Sixteen trials of a nanobody against a DUF3717 domain protein

The target in this talk is a DUF3717 domain-containing protein from Burkholderia.

Target sequence: MSTSGAERHTYTITEVEQSINFWRSRDDAADGAALRGPARSLADVYGLMIYEDAEVVYAVKLKPDQREALDKALATLHPNAG

Starting nanobody, numbered sequentially along the chain: QVKLQESGGGLVQPGGSLRLSCASSVPLSILEIAGWYRQAPGKQRELVAGIISSGETKYADSVKGRFTISRDDAKNTVFLQMNSLTTEDTAVYYCNAVSFGIGIPEEYWGQGTQVTVSS

Co-folded model of the target and the binder:
């Protein structure tokens, strides 16, 4: 699957939250453990959005691994999104 | 169930200092976001300081340079060091945290601690 033809410009805080839960649910870590991997990286995005009172974040402000993590999660969660 | 308990509030003179503590019933490593909010009489609750799991901090403009948020994982406690206090800092201070539970983030609040800056 290619994401180059459907590049995102923004992500909502709800989409960031959904992506965190997507990656967390696929992690074998014990219940109650600290987030790791993509979920932990996206939790930083979520936290900064909360403190900035931001409803959206622009893709250009994200690290490449954060954008890739969001795009993969959202493509999986919303395969026919429109 | 996460529980947050504030302490360290009280009466202090202008120019003085206080250190607020927020004790967590769970290890801080599972709280992705922790912070302090305050509410003065007749005003809306506002962010004072926040710290995310990476250690990055955010401060309200009105407290920048005077307040410092920190966390101590060994004590399961988040601190707010408040220096150079003015009467405009008088408020109830609330500890806040967010943890990602199953399927949604869970937000937790303490009961609040009163800070009064008065001569």
């Amino acid at each position: 699957m290619s994401t180059s033809g459907a590049e995102r410009h923004t992500y909502t805080i709800t989409e960031v939250e959904q992506s965190i839960n997507f990656w967390r649910s696929r992690d074998d870590a014990a219940d109650g453990a600290a987030l790791r991997g993509p979920a932990r990286s996206l939790a930083d995005v979520y936290g900064l959005m909360i403190y900035e009172d931001a409803e959206v974040v622009y893709a250009v402000k994200l690290k490449p691994d954060q954008r890739e993590a969001l795009d993969k999660a959202l493509a999986t969660l919303h395969p026919n999104a429109g | 169930q996460v529980k947050l308990q504030e302490s360290g509030g009280g009466l202090v003179q202008p120019g003085g200092s206080l250190r607020l503590s927020c004790a967590s019933s769970v290890p801080l490593s599972i709280l992705e976001i922790a912070g302090w909010y305050r509410q003065a009489p007749g005003k809306q609750r506002e962010l004072v300081a926040g710290i995310i799991s990476s250690g990055e901090t955010k401060y309200a403009d009105s407290v920048k340079g005077r307040f410092t948020i920190s966390r101590d994982d060994a004590k399961n406690t988040v601190f707010l060091q408040m220096n150079s206090l003015t009467t405009e800092d008088t408020a109830v201070y609330y500890c806040n945290a967010v943890s990602f539970g199953i399927g949604i983030p869970e937000e937790y609040w303490g009961q609040g601690t009163q800070v009064t800056v008065s001569s």

Everything here is computed, not measured: a model generated the interfaces, and the binding effects were predicted by scoring them.

Trial 1 was V98I, in CDR3. In the starting design, V98 made only marginal contact with target Y46. Predicted binding was improved, so V98I was carried forward as the reference. I98 now packed against target I50. A likely reason is that the larger aliphatic side chain offered more hydrophobic surface to the target. The salt bridge between binder K58 and target E52 disappeared from the model, evidently without cancelling the gain.

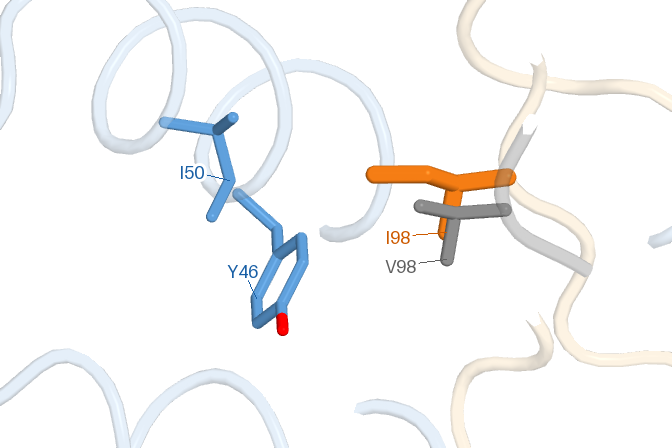
Close-up of V98I with target residues Y46 and I50; the old side chain is gray, the new one orange and the target's residues blue. In every panel, a dashed line is a polar contact in that particular model; the description keeps to bonds found in a majority of the models.

Trial 2 was I33L, in CDR1. I33 sat against target Y46, G47 and Y51. Computed binding was unchanged, and the reference stayed as it was. L33 kept G47 and Y51 and exchanged Y46 for I50. The two side chains are equally hydrophobic and alike in size, which probably explains the even result.

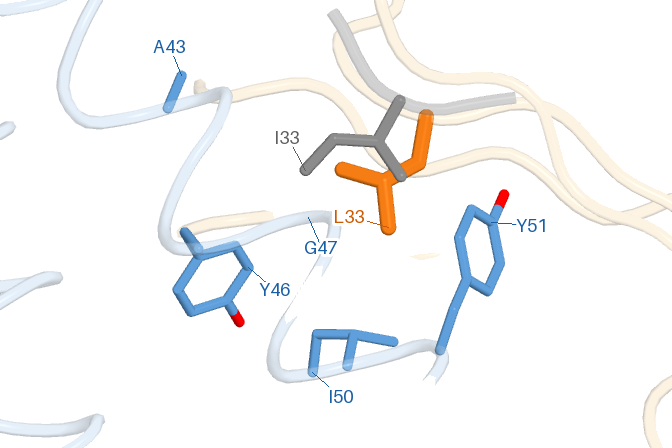
Close-up of I33L with target residues A43, Y46, G47, I50 and Y51.

Trial 3 joined I51K in CDR2 with P105T in CDR3. I51 only grazed target Y51, while P105 packed on target E17 and Y46. The pair was predicted to be advantageous and became the new reference. K51 still had little contact with Y51. T105 gave up Y46 but hydrogen-bonded to E17 and N21, and binder E32 gained a hydrogen bond to the backbone of target L35. The polar threonine seems well matched to those polar neighbors, though the trial cannot divide the credit between the two substitutions.

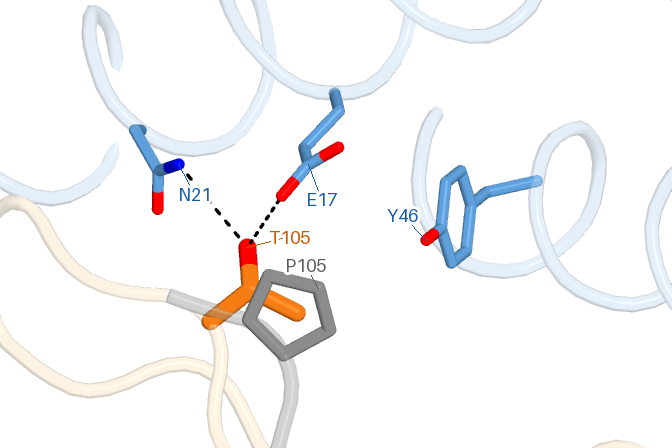
Close-up of P105T with target residues E17, N21 and Y46.

Trial 4 was S53R, in CDR2. S53 hydrogen-bonded to target D44. Predicted binding was unchanged, and the substitution was not kept. R53 lost that hydrogen bond and lay against target R40, a residue of like charge. That looks unfavorable on paper, yet the computed total did not move, and the contacts do not show what made up for it.

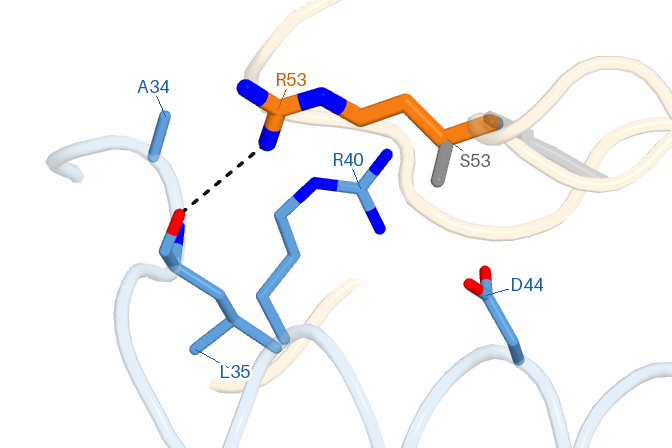
Close-up of S53R with target residues A34, L35, R40 and D44.

Trial 5 was F100W/G101A, in CDR3. F100 packed on target I20, L35, A43 and Y46, and its backbone hydrogen-bonded to R24. Its neighbor G101 lay loosely near N21, R24 and D31. Computed binding went up, and both substitutions entered the reference. W100 held all of F100's contacts and added a hydrogen bond to N21. A101 packed on target G32, with backbone hydrogen bonds to R24 and G32. Tryptophan's larger aromatic surface and its polar N–H probably helped, but alanine arrived with it, so the gain belongs to the pair.

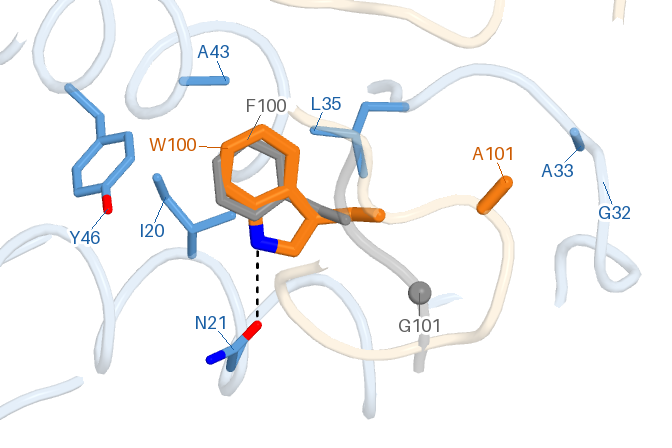
Close-up of F100W and G101A with target residues I20, N21, G32, A33, L35, A43 and Y46.

Trial 6 was G50F, in CDR2. G50 had only a slight contact with target Y51. The substitution was predicted to be tolerated, with no gain, and the reference kept its glycine. F50 packed on target G47 and Y51, but binder I33 lost its packing on Y46 and Y51, and the backbone hydrogen bond from binder A34 to Y51 went too. The new aromatic contacts may simply have offset those losses.

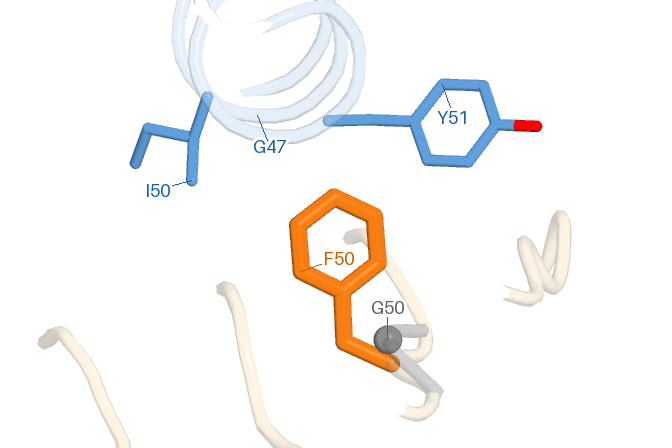
Close-up of G50F with target residues G47, I50 and Y51.

Trial 7 was G35L, in CDR1. G35 was another glycine with little more than a brush against target Y51. Predicted binding was reduced, and G35 stayed. The new leucine made only slight contact with target I50. Meanwhile I33 lost its packing on Y51, A34 its backbone hydrogen bond to Y51, and I98 its packing on Y46. The added bulk probably disturbed its neighbors while earning almost nothing itself.

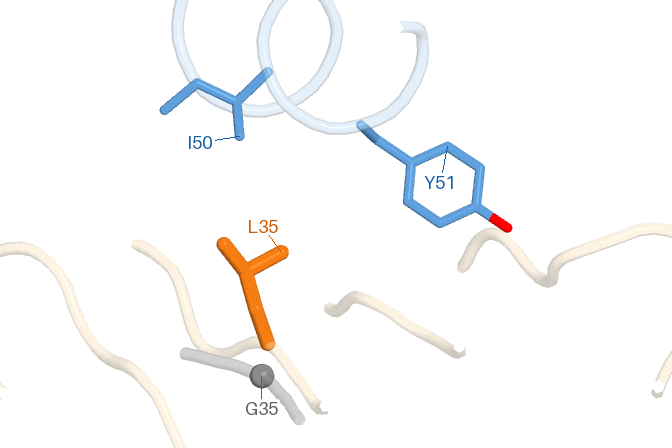
Close-up of G35L with target residues I50 and Y51.

Trial 8 was A101Q/T105S, both in CDR3. A101 packed on target G32 and made backbone hydrogen bonds to R24 and G32. T105 hydrogen-bonded to E17 and N21 through its side chain, packed on E17, and made a backbone hydrogen bond to N21. Computed binding went down by a large margin, and the reference stood. Q101 kept only the link to R24. S105 kept its hydrogen bond to E17 and its backbone one to N21, but not the rest. Serine lacks threonine's methyl group, which may account for the lost packing; how the damage divides between the two positions is unknown.

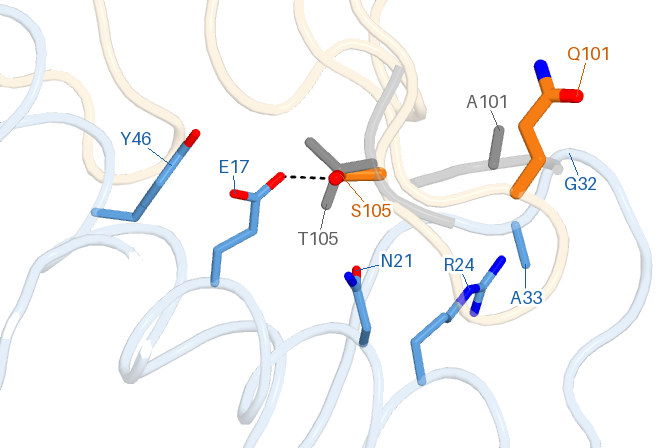
Close-up of A101Q and T105S with target residues E17, N21, R24, G32, A33 and Y46.

Trial 9 was G50R/I52T, in CDR2. G50 was still nearly idle beside target Y51, whereas I52 packed on D44, G47, L48 and Y51. The pair was predicted to be severely damaging and was dropped. The model could not place this variant reliably, so there are no new contacts to read. Replacing hydrophobic I52 with smaller, polar threonine plausibly hurt, as might a charge at position 50, but the two were not separated.

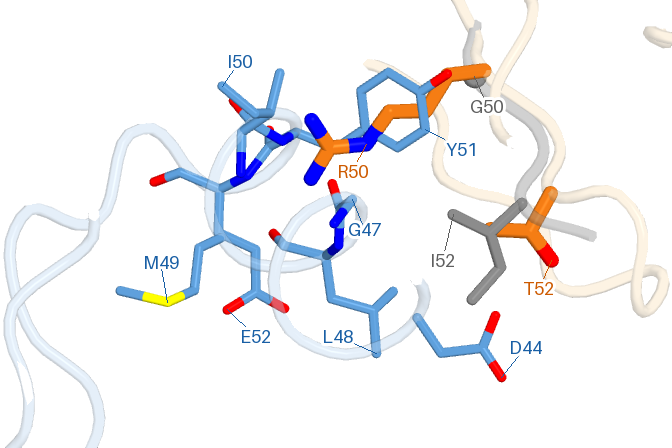
Close-up of G50R and I52T, the variant laid onto the earlier design's pose, with target residues D44, G47, L48, M49, I50, Y51 and E52.

Trial 10 was G50S/A101S, one substitution in CDR2 and one in CDR3. G50 touched target Y51 lightly; A101 packed on G32 and held its backbone hydrogen bonds to R24 and G32. Predicted binding was greatly reduced, and neither serine was kept. Again no trustworthy arrangement emerged. Both changes are small, and the contacts offer no explanation for so large a drop.

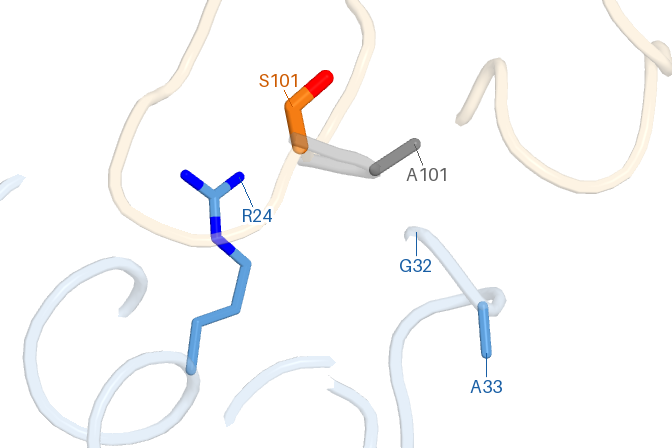
Close-up of A101S with target residues R24, G32 and A33.

Trial 11 brought back S53R, now joined by G103P in CDR3. S53 hydrogen-bonded to target D44, and G103 skirted N21, R24 and D31. The combination was predicted to be strongly damaging, and the reference was unchanged. R53 again sat by R40, P103 had only a faint contact with R24, and T105 lost its packing on E17. Since S53R alone had been neutral in an earlier reference, suspicion falls on G103P, perhaps because proline stiffens the loop.

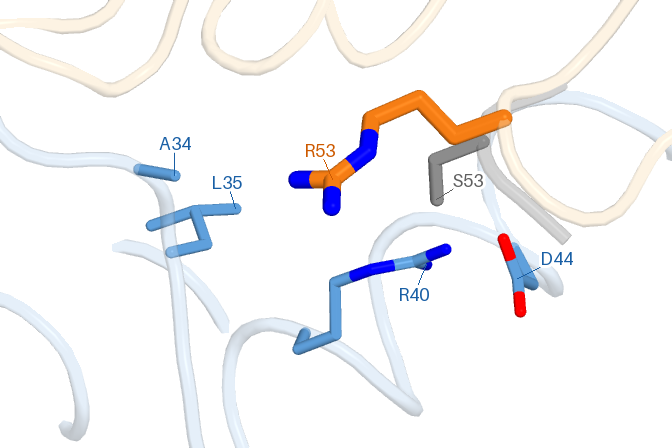
Close-up of S53R with target residues A34, L35, R40 and D44.

Trial 12 was I33T, in CDR1. I33 packed on target Y46, G47 and Y51. Computed binding went down sharply, and isoleucine stayed. T33 still met G47 and Y51 but lost Y46. Binder E32 lost its hydrogen bond to the backbone of target L35 and came near D44, which is also negatively charged. Leucine had been tolerated here, so the likely fault is threonine's smaller, more polar side chain.

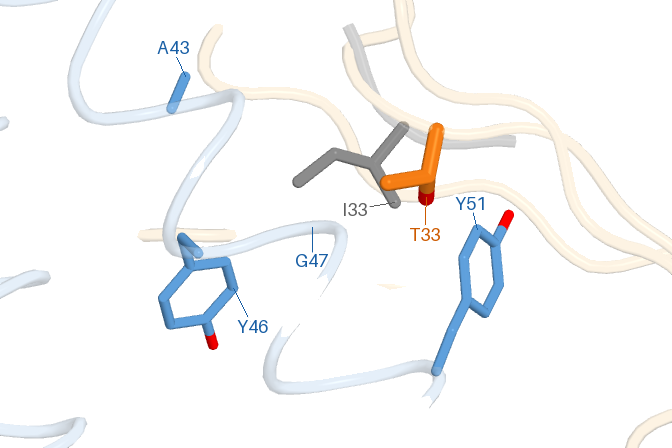
Close-up of I33T with target residues A43, Y46, G47 and Y51.

Trial 13 was I30N/I98W, spanning CDR1 and CDR3. I30 packed on target A34, and I98 on Y46. Predicted binding was unchanged, and the reference was retained. N30 hydrogen-bonded to the backbone of G32 and A34, while W98 packed on both Y46 and I50. These extra contacts brought no predicted benefit, and the model does not show why.

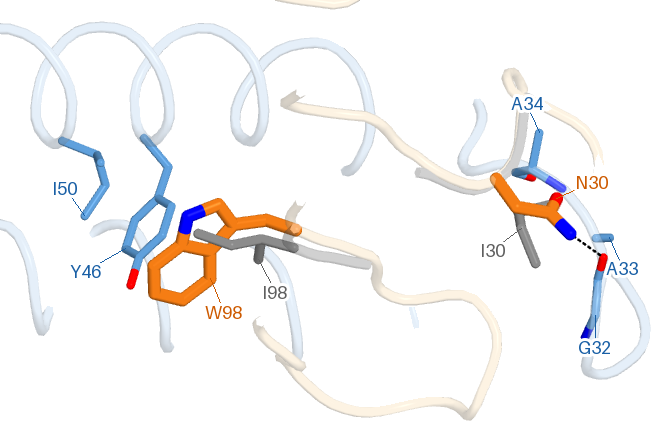
Close-up of I30N and I98W with target residues G32, A33, A34, Y46 and I50.

Trial 14 was E32D/I102V, again across CDR1 and CDR3. E32 packed on target L35 and hydrogen-bonded to its backbone; I102 came only marginally near D31. The pair was predicted to be tolerated, without improvement, and was not adopted. D32 kept the packing but lost the hydrogen bond, perhaps because its side chain is shorter. V102 had no lasting contact with the target.

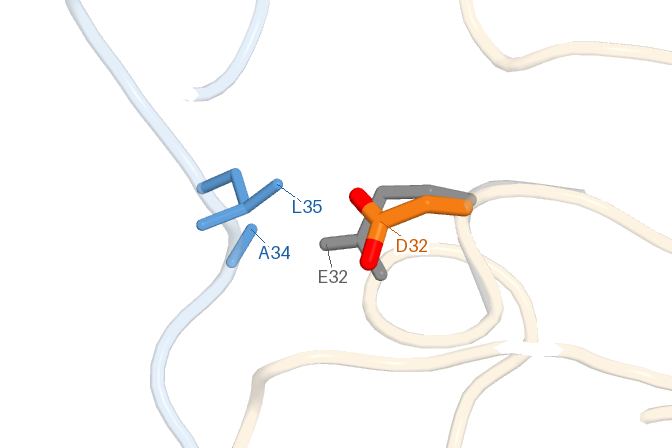
Close-up of E32D with target residues A34 and L35.

Trial 15 was G50H, in CDR2. G50 had its usual light contact with target Y51. Computed binding went down heavily, and glycine stayed. The model gave no dependable placement for the variant. Phenylalanine, also large and aromatic, had been tolerated at this position, so size alone is a poor explanation; histidine's polarity is a more likely one.

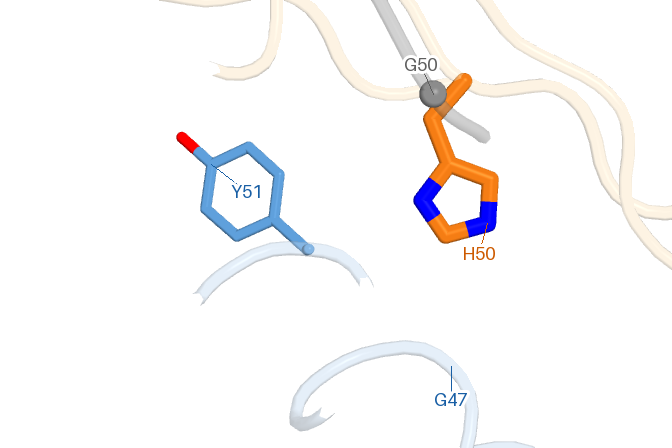
Close-up of G50H with target residues G47 and Y51.

Trial 16 was A34L/I52L, in CDR1 and CDR2. A34 made a backbone hydrogen bond to target Y51, and I52 packed on D44, G47, L48 and Y51. The pair was predicted to be advantageous and became the reference. L34 and L52 reproduced those contacts exactly, while S53 lost its hydrogen bond to D44. The listed contacts therefore do not explain the gain, and it cannot be assigned to either leucine.

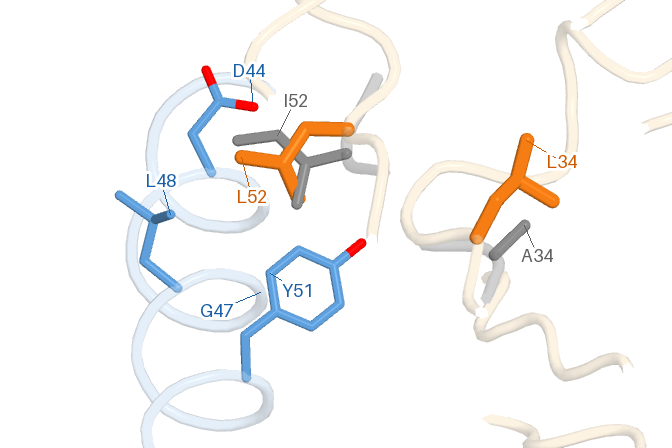
Close-up of A34L and I52L with target residues D44, G47, L48 and Y51.

That reference is the overall best, and its predicted binding is far better than the starting design's. It carries V98I, I51K, P105T, F100W, G101A, A34L and I52L.

Final sequence: QVKLQESGGGLVQPGGSLRLSCASSVPLSILEILGWYRQAPGKQRELVAGKLSSGETKYADSVKGRFTISRDDAKNTVFLQMNSLTTEDTAVYYCNAISWAIGITEEYWGQGTQVTVSS

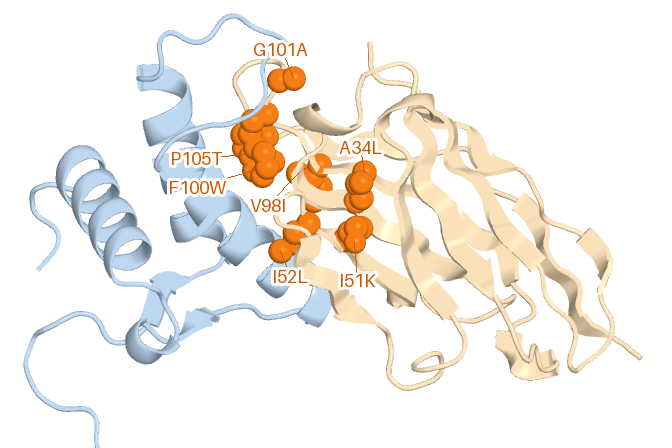
The whole final complex, with the target pale blue, the binder pale orange, and the side chains that differ from the start as orange spheres.

So what does this target want from a binder? The predictions favor a hydrophobic center facing target Y46, G47, L48, I50 and Y51. Binder position 33 needs a full-sized aliphatic side chain: isoleucine and leucine scored alike, and threonine was badly damaging. Position 52 suits isoleucine or leucine, and threonine there failed in company with G50R. Position 98 gained from isoleucine over valine, while tryptophan, tried alongside I30N, added nothing.

In CDR3, the favored pattern is a large aromatic at 100, set among I20, L35, A43 and Y46 and able to hydrogen-bond to N21, next to a small alanine at 101. Threonine at 105 suits E17 and N21. The support for these three comes from paired substitutions, so it is shared.

Keep glycine at 35, where leucine cost predicted binding, and at 50, where phenylalanine was merely tolerated and histidine was severely damaging. Avoid proline at 103, with the caution that it was tried only beside S53R. Position 53 looks forgiving, since serine and arginine came out even. Above all, the predictions warn against putting polar side chains into the hydrophobic center; polar groups look more useful at its edge, near E17 and N21.